Designing a nanobody against Streptococcus cingulin

Target, cingulin from Streptococcus (possibly a single domain): MESLNKKIDKSEKERSTLTRKIIELEEKEDDLKLLQKRHENRVLYLAEQFEQLSSGVDSLLKESDMSTQFRIQELENNQELRRQMSEYVQIHFDDIEKWSQSIRRNTDEQRDKLISERNRLPWE

Starting nanobody, numbered sequentially rather than by an antibody scheme: QLQLVESGGGLVQAGGSLRLSCTASGSFSLMGWFRQGPGKEREFVAVIGATHILLYYVDSVKGRFTISRDNAKNTLYLQMNSLKSEDTAVYYCAARSVRDAFQRYWGKGTRVTVSS

Predicted starting complex, target first:
């Protein structure tokens, strides 16, 4: 069996090595996609917890025995925190997308190079 | 049982519009839309807070999609304009309960197909 394989494909070892490198690169891409999703889920989780806390603060202020002026001030401070959280989420998701696109471009270039090298290998 | 039910999906030509709705059986703090395209993992689209101040869209839909909610009707909306073939997906409504921050609820999804 070994001598038959050598007779059919003179570049088998080189082709097999390049195929393994391509597969390893695709596995790393899958890992990076999972990392991206994990980071996005963490940001969404933070936003969800913040909104729940902010709603709780609103409820406490509305039920509180504070002066009207103090209550209005603290409700407005809480709304400003919501605006800041919204901006934070936007910036963080934009940053995740930018680094993800950069990694995909570099990975696609490496994969194309390896595929081209494999395709140029002689069969005989 | 807390439930989310989506509607409004369908077939539409590229450049067209659709409006998705999600009716909730109860009150939720943060609500949002996710989507899953063919052969892809579910991805985030947009979220909106109860006071409409916390708002975020993924870059690919900014300027084309508008998320909104009607708290009196416990209904979430997604207005989708200038649709592209890459918007083809099953769209899911998602939310966390005001009383249970550890459980995210999901609808069953509504299919949107954008033909070129």
């Amino acid at each position: 069996m070994e001598s038959l394989n050598k007779k059919i494909d003179k570049s088998e070892k080189e082709r097999s090595t390049l195929t393994r490198k391509i597969i390893e690169l695709e596995e790393k891409e899958d890992d990076l996609k999972l990392l991206q999703k994990r980071h996005e889920n963490r940001v969404l989780y933070l936003a969800e917890q913040f909104e729940q806390l902010s709603s709780g603060v609103d409820s406490l202020l509305k039920e509180s025995d504070m002066s009207t002026q103090f209550r209005i001030q603290e409700l407005e401070n809480n709304q400003e925190l919501r605006r800041q959280m919204s901006e934070y989420v936007q910036i963080h998701f934009d940053d995740i997308e930018k680094w993800s696109q950069s990694i995909r471009r570099n990975t696609d270039e490496q994969r194309d190079k390896l595929i081209s090298e494999r395709n140029r290998l002689p069969w005989e | 049982q807390l439930q989310l039910v989506e509607s409004g999906g369908g077939l539409v030509q590229a450049g067209g519009s659709l409006r998705l709705s999600c009716t909730a059986s109860g009150s939720f703090s943060l609500m949002g839309w996710f989507r899953q395209g063919p052969g892809k993992e579910r991805e985030f689209v947009a979220v909106i807070g109860a006071t409409h101040i916390l708002l975020y869209y993924v870059d690919s839909v900014k300027g084309r999609f508008t998320i909104s909610r009607d708290n009196a009707k416990n209904t979430l909306y997604l207005q989708m304009n200038s649709l592209k073939s890459e918007d083809t997906a099953v769209y899911y409504c998602a939310a966390r309960s005001v009383r249970d921050a550890f459980q995210r609820y999901w609808g069953k999804g509504t299919r949107v197909t954008v033909s070129s």

All structures and binding outcomes here are computed predictions, not measurements.

Trial 1. The combination p.Thr51Ser/p.Ile53Tyr/p.Phe102Tyr gives a predicted loss against the starting nanobody. It removes a methyl group at binder position 51, introduces an aromatic ring at 53 and adds a hydroxyl at 102. Neither design can be placed reliably on the target, so contacts cannot explain the result.

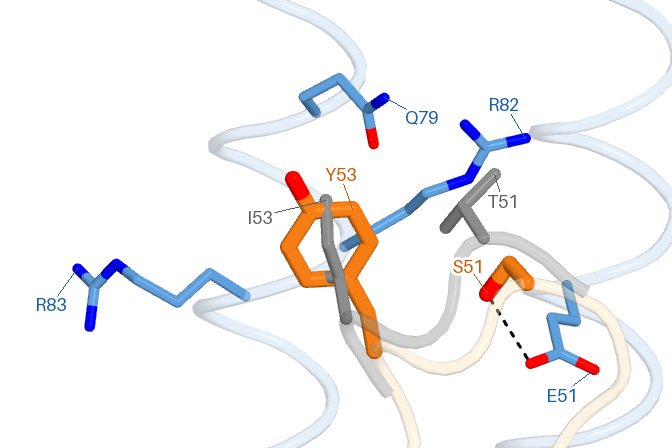
Binder changes p.Thr51Ser/p.Ile53Tyr, with old side chains in gray, new ones in orange, and target Glu51, Gln79, Arg82 and Arg83 in blue. The close-ups each come from a single predicted structure, whose polar contacts are dashed; the text counts only contacts that most of the models share.

Trial 2. With p.Ile53Ala, the nanobody is predicted to bind more weakly than the start. A branched hydrophobic side chain shrinks to a methyl group, but the binding mode remains uncertain, so no particular lost contact can be blamed.

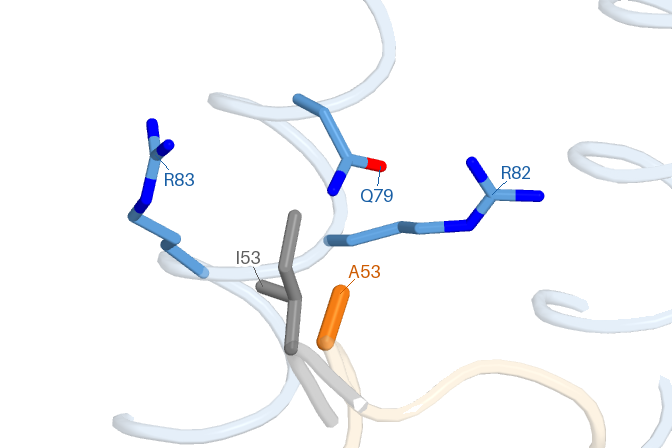
Binder p.Ile53Ala with target Gln79, Arg82 and Arg83.

Trial 3. The change p.Leu30Lys brings a predicted loss. Lysine puts a flexible, positively charged side chain where the binder had a hydrophobic one. Burying a charge is generally costly, though the placement is too uncertain to say whether that happens here.

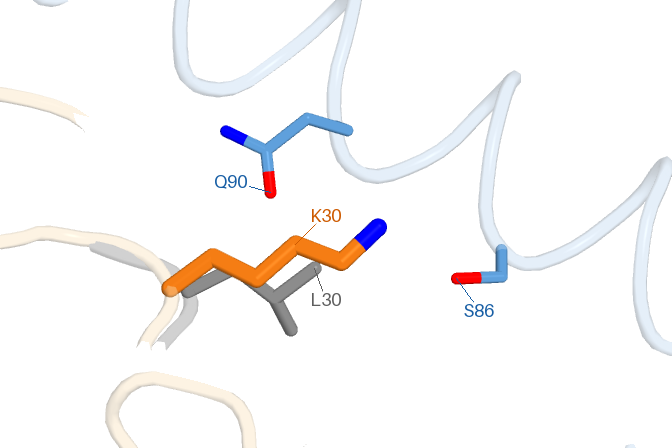
Binder p.Leu30Lys with target Ser86 and Gln90, the old binder superimposed on the new pose.

Trial 4. For p.Thr51Arg, the result is a predicted loss. A small polar residue becomes a long cationic one, and there is still no dependable interface to interpret. The starting nanobody remains the running best.

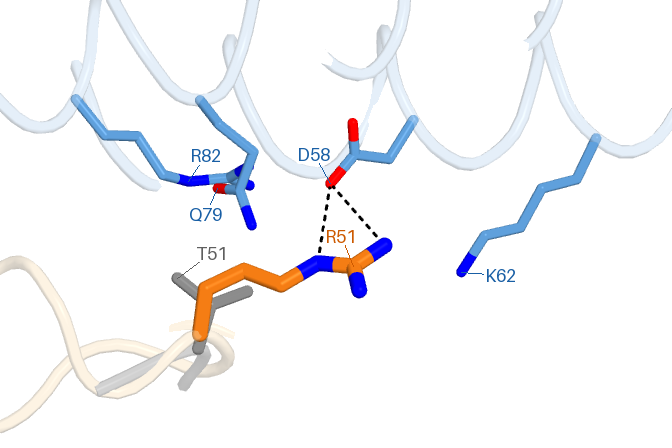
Binder p.Thr51Arg with target Asp58, Lys62, Gln79 and Arg82.

Trial 5. The change p.Leu30Phe yields a predicted gain and becomes the running best. The binder now adopts a well-defined position, with its Phe30 against target Leu44, Ala47, Glu48 and Glu51. These residues line one face of a helix. A broad ring plausibly covers their nonpolar surface, including the methylene groups of the glutamates, better than leucine or lysine can.

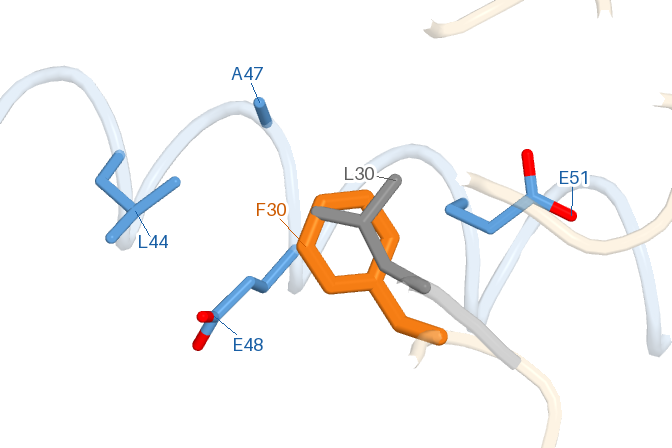
Binder p.Leu30Phe with target Leu44, Ala47, Glu48 and Glu51.

Trial 6. Combining p.Gly49Tyr/p.Thr51Asn/p.Leu54Val causes a large predicted loss. In the running best, binder Gly49 grazes target Glu51, binder Thr51 hydrogen-bonds to target Gln79, and binder Leu54 rests against target Phe50, Glu51, Met85 and Ser86. The variant has no reliable placement. Crowding by tyrosine, a disturbed hydrogen bond and valine's shorter reach are all possible causes that this trial cannot separate.

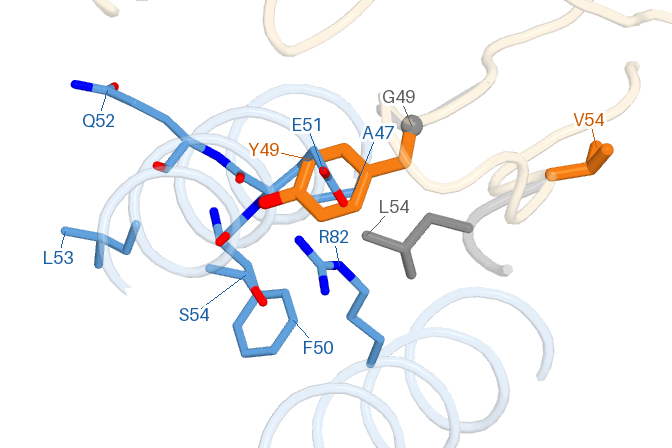
Binder p.Gly49Tyr/p.Leu54Val superimposed on the earlier pose, with target residues including Ala47, Phe50, Glu51 and Arg82.

Trial 7. With p.Arg96Thr, the nanobody is predicted to bind much more weakly. Binder Arg96 lies against target Tyr45 and Glu48 and forms a salt bridge with the latter. Short, neutral threonine cannot supply that charge pair, and the binding mode becomes uncertain, suggesting that this particular design depends on the arginine's contacts.

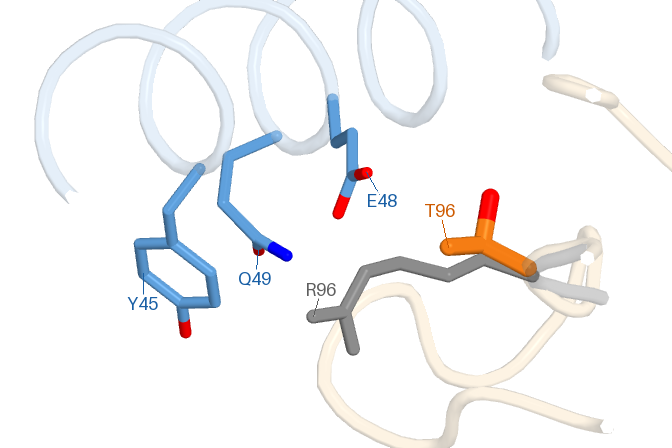
Binder p.Arg96Thr superimposed on the earlier pose, with target Tyr45, Glu48 and Gln49.

Trial 8. The change p.Ser29His produces a large predicted loss. Binder Ser29 only brushes target Glu51, Gln52 and Ser55, yet with histidine the complex is no longer well defined. The ring may be hard to accommodate in this setting, but such light contacts do not explain the size of the effect.

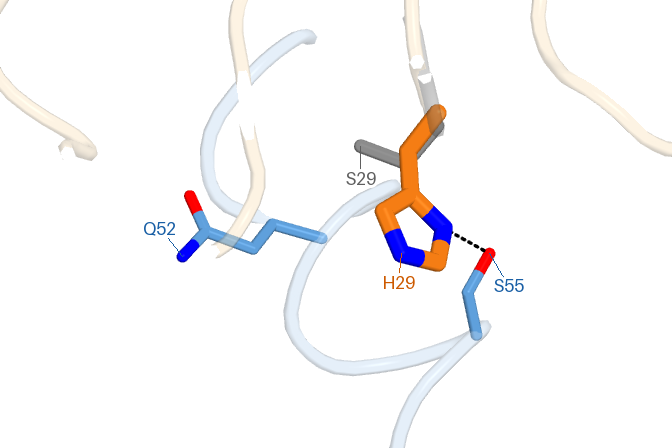
Binder p.Ser29His with target Gln52 and Ser55.

Trial 9. On its own, p.Thr51Ser gives a predicted loss. Binder Thr51 both hydrogen-bonds to and leans against target Gln79, whereas the serine variant cannot be positioned with confidence. Since serine keeps the hydroxyl, threonine's methyl group may help by adding contact surface or by orienting the hydrogen bond.

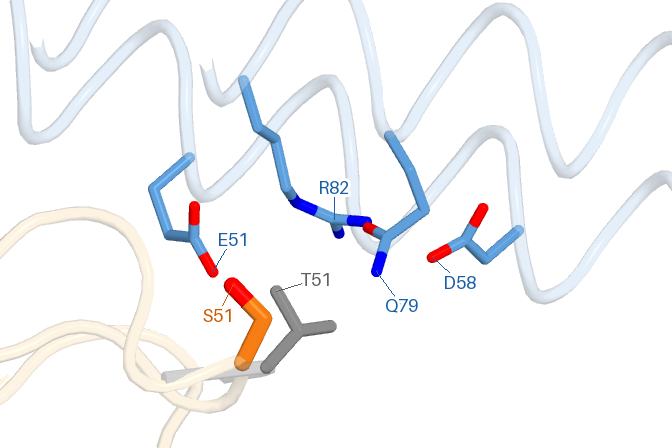
Binder p.Thr51Ser with target Glu51, Asp58, Gln79 and Arg82.

Trial 10. The p.Ile53Trp variant is predicted to bind far more weakly. Binder Ile53 nestles against target Gln79, Arg82 and Arg83, with a backbone hydrogen bond to target Ser86. Tryptophan leaves no trustworthy pose, perhaps because its double ring is too bulky to sit among those long side chains.

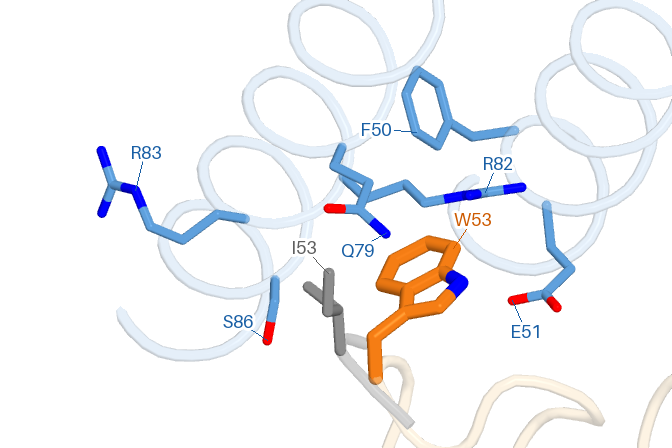
Binder p.Ile53Trp with target Phe50, Glu51, Gln79, Arg82, Arg83 and Ser86.

Trial 11. For p.Ile53Leu, the predicted loss is large. Leucine matches isoleucine in size but branches one carbon farther out, and the fit against target Gln79, Arg82 and Arg83 gives way to an uncertain placement. Bulk alone therefore cannot explain this position; side-chain shape or loop conformation may matter too.

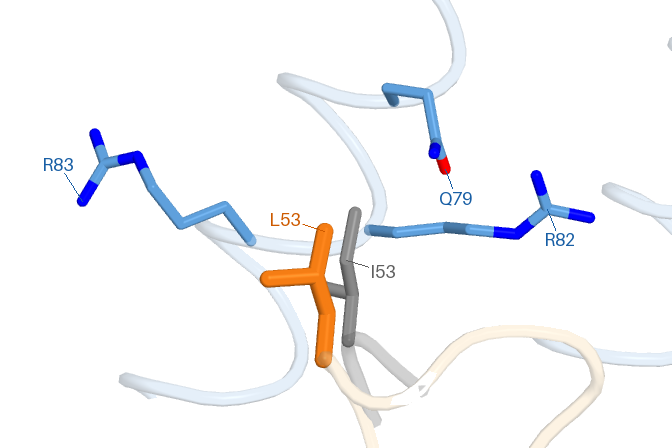
Binder p.Ile53Leu with target Gln79, Arg82 and Arg83.

Trial 12. With p.Leu54Phe, the nanobody is predicted to bind more tightly, and the change joins p.Leu30Phe in the running best. The ring keeps leucine's contacts with target Phe50, Glu51, Met85 and Ser86 and also reaches target Ala47 and Arg82. It probably fills the space between the two helical stretches more completely.

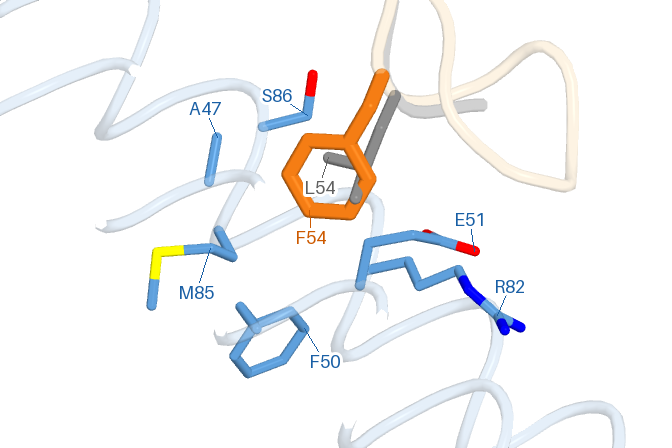
Binder p.Leu54Phe with target Ala47, Phe50, Glu51, Arg82, Met85 and Ser86.

Trial 13. The change p.Arg104Trp leads to a predicted loss. A salt bridge to target Glu48 is traded for contact with target Leu44, and the binder shifts. Binder Ser29 now touches and hydrogen-bonds to target Glu48, and binder Glu41 pairs with target Lys33. However, binder Phe30 leaves target Glu51, and binder Phe44 and Val47 leave target Leu44. The new interactions apparently do not repay those given up.

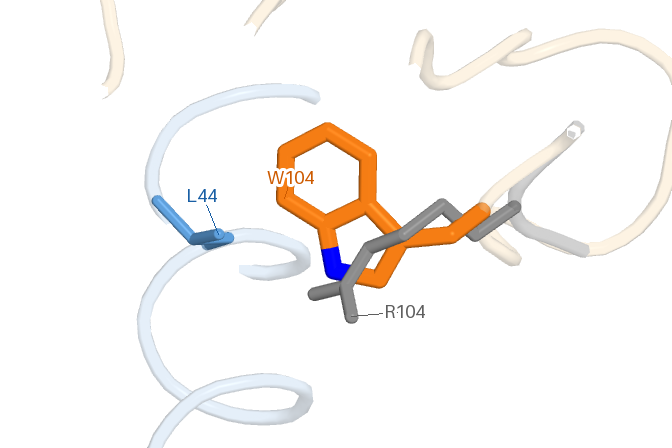
Binder p.Arg104Trp with target Leu44, the old binder superimposed on the new pose.

Trial 14. Applied to the design carrying both new phenylalanines, p.Ser29His gives a large predicted loss. Serine's glancing contacts with target Glu51, Gln52 and Ser55 are again replaced by an undefined binding mode. The ring at binder position 54 is evidently not enough to make histidine acceptable.

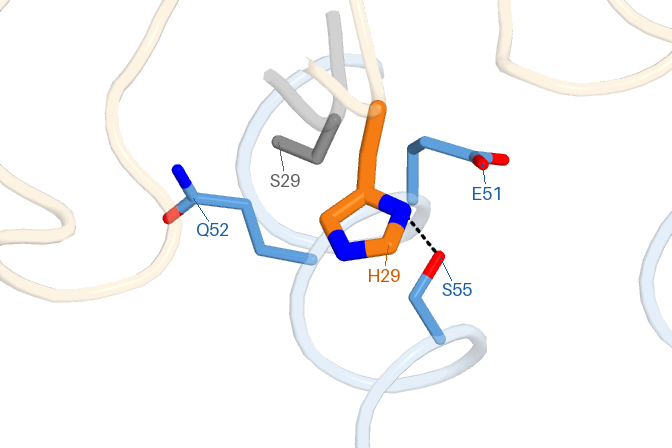
Binder p.Ser29His with target Glu51, Gln52 and Ser55.

Trial 15. The p.Phe30Asn/p.Val47Leu/p.Phe54Leu variant is predicted to bind more weakly. Binder Asn30 hydrogen-bonds to the backbone of target Glu48 but loses target Ala47, and binder Leu54 retains only target Glu51 and Ser86. Binder Leu47 keeps target Leu44 and adds Glu48, while binder Ser29 settles against target Gln52. Losing the two rings plausibly outweighs these additions, although no single change is isolated.

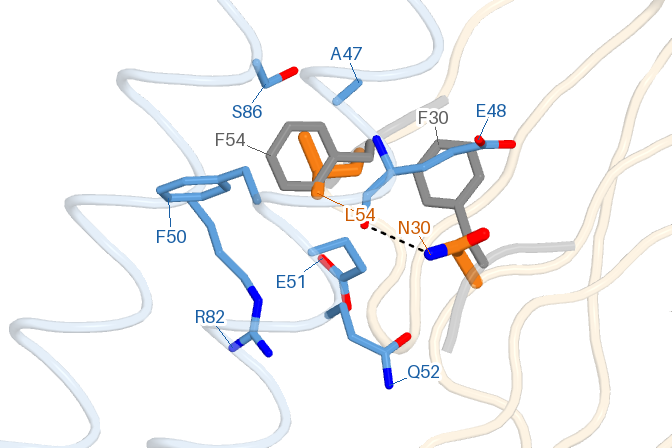
Binder p.Phe30Asn/p.Phe54Leu with target Ala47, Glu48, Phe50, Glu51, Gln52, Arg82 and Ser86.

Trial 16. Introducing p.Ile53Tyr results in a large predicted loss. Binder Ile53 contacts target Arg82 and Arg83 and has a backbone hydrogen bond to target Ser86; with tyrosine, the binder's location is unresolved. As with tryptophan, a large aromatic side chain seems poorly suited to this spot.

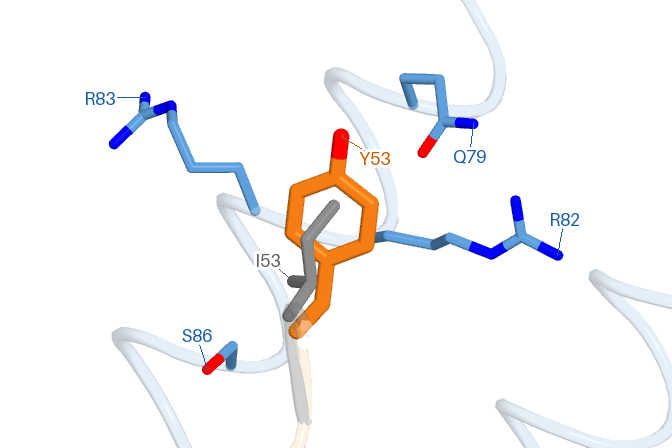
Binder p.Ile53Tyr with target Gln79, Arg82, Arg83 and Ser86.

Trial 17. With p.Arg104Leu, the nanobody is predicted to bind much more weakly. Leucine cannot form arginine's salt bridge to target Glu48, and no dependable pose remains. Two hydrophobic replacements have now fared worse, which suggests that binder position 104 benefits from charge or hydrogen bonding.

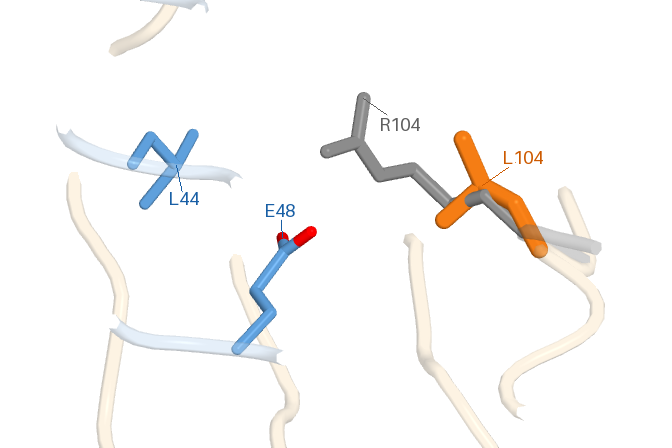
Binder p.Arg104Leu superimposed on the earlier pose, with target Leu44 and Glu48.

Trial 18. Together, p.Ser29His/p.Ile53Ala/p.Tyr56Val give a predicted gain, and all three enter the running best. Binder His29 rests on target Ser55. Binder Ala53 keeps target Arg82 but loses Arg83 and the backbone hydrogen bond to Ser86. Binder Val56 gives up tyrosine's hydrogen bonds to target Ser86 while still covering target Val89, Gln90 and Phe93, a largely nonpolar patch suited to valine. Elsewhere, binder Glu41 gains a salt bridge to target Lys37, binder Ala50 meets target Glu51, and binder Thr51 regains its hydrogen bond to target Gln79, while binder Phe54 loses target Phe50, Glu51 and Arg82. The smaller side chains may let the interface settle differently and admit histidine. Both p.Ser29His and p.Ile53Ala lose alone in earlier designs, but p.Tyr56Val is not tested separately, so the credit belongs to the set.

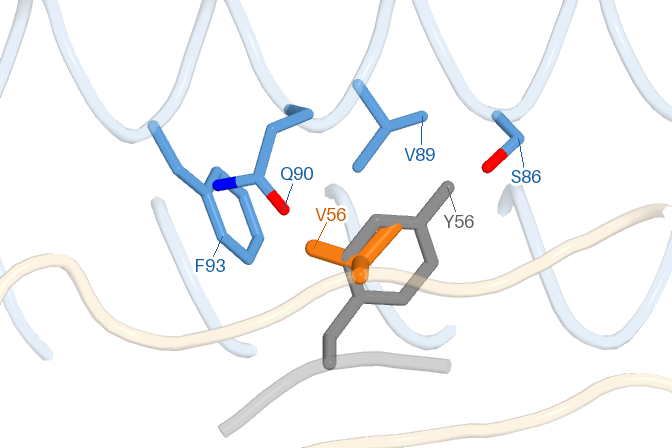
Binder p.Tyr56Val with target Ser86, Val89, Gln90 and Phe93.

Trial 19. In this design, p.Arg96Thr brings a predicted gain and is carried forward. Threonine stays against target Glu48, replacing the salt bridge with a hydrogen bond, and binder Val98 gains a backbone hydrogen bond to target Gln52. The shorter side chain may let the loop approach the helix. The same change causes a large predicted loss in trial 7, so its value appears to depend on the changes adopted since.

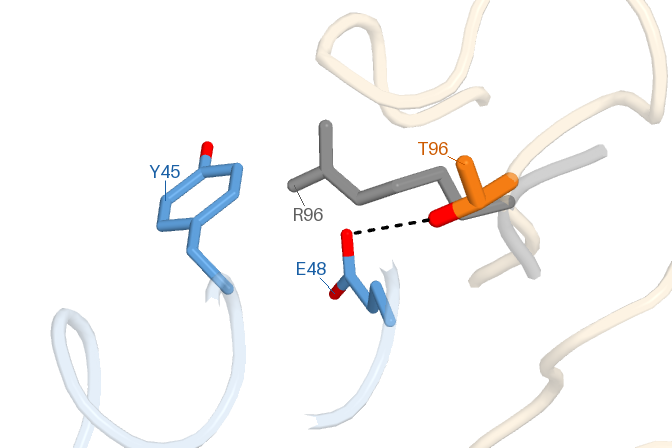
Binder p.Arg96Thr with target Tyr45 and Glu48.

The overall best design carries p.Ser29His/p.Leu30Phe/p.Ile53Ala/p.Leu54Phe/p.Tyr56Val/p.Arg96Thr. It has a confidently modelled interface and is predicted to bind far more tightly than the start.

Its sequence is: QLQLVESGGGLVQAGGSLRLSCTASGSFHFMGWFRQGPGKEREFVAVIGATHAFLVYVDSVKGRFTISRDNAKNTLYLQMNSLKSEDTAVYYCAATSVRDAFQRYWGKGTRVTVSS

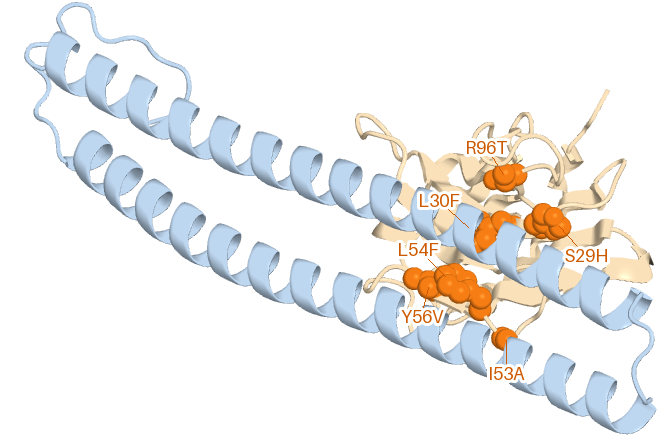
The whole final complex, with the target in pale blue, the binder in pale orange and side chains that differ from the start as orange spheres.

Against this helical target, the predictions favor a hydrophobic center built on two aromatic rings. Binder Phe30 covers target Ala47, Glu48 and Glu51, while binder Phe54 spans target Ala47, Met85, Ser86 and Val89. The binder's nonpolar Phe44, Val47 and Val56 extend this surface over target Leu44, Val89 and Phe93.

Around that center, they favor polar partners. Binder Arg104 supplies a positive charge for target Glu48, binder Thr51 hydrogen-bonds to target Gln79, and binder Lys62, never varied, pairs with target Asp94. Backbone hydrogen bonds link binder positions 50, 55, 57 and 98 to target Glu51, Ser86, Gln90 and Gln52, respectively.

The predictions disfavor lysine at binder position 30, giving up the two rings together, hydrophobic replacements at 104, serine or arginine at 51, and leucine or large aromatics at 53. Binder His29, Ala53 and Thr96 appear in improved designs only alongside the other adopted changes, so they are best kept in that company and reassessed whenever the surrounding interface changes.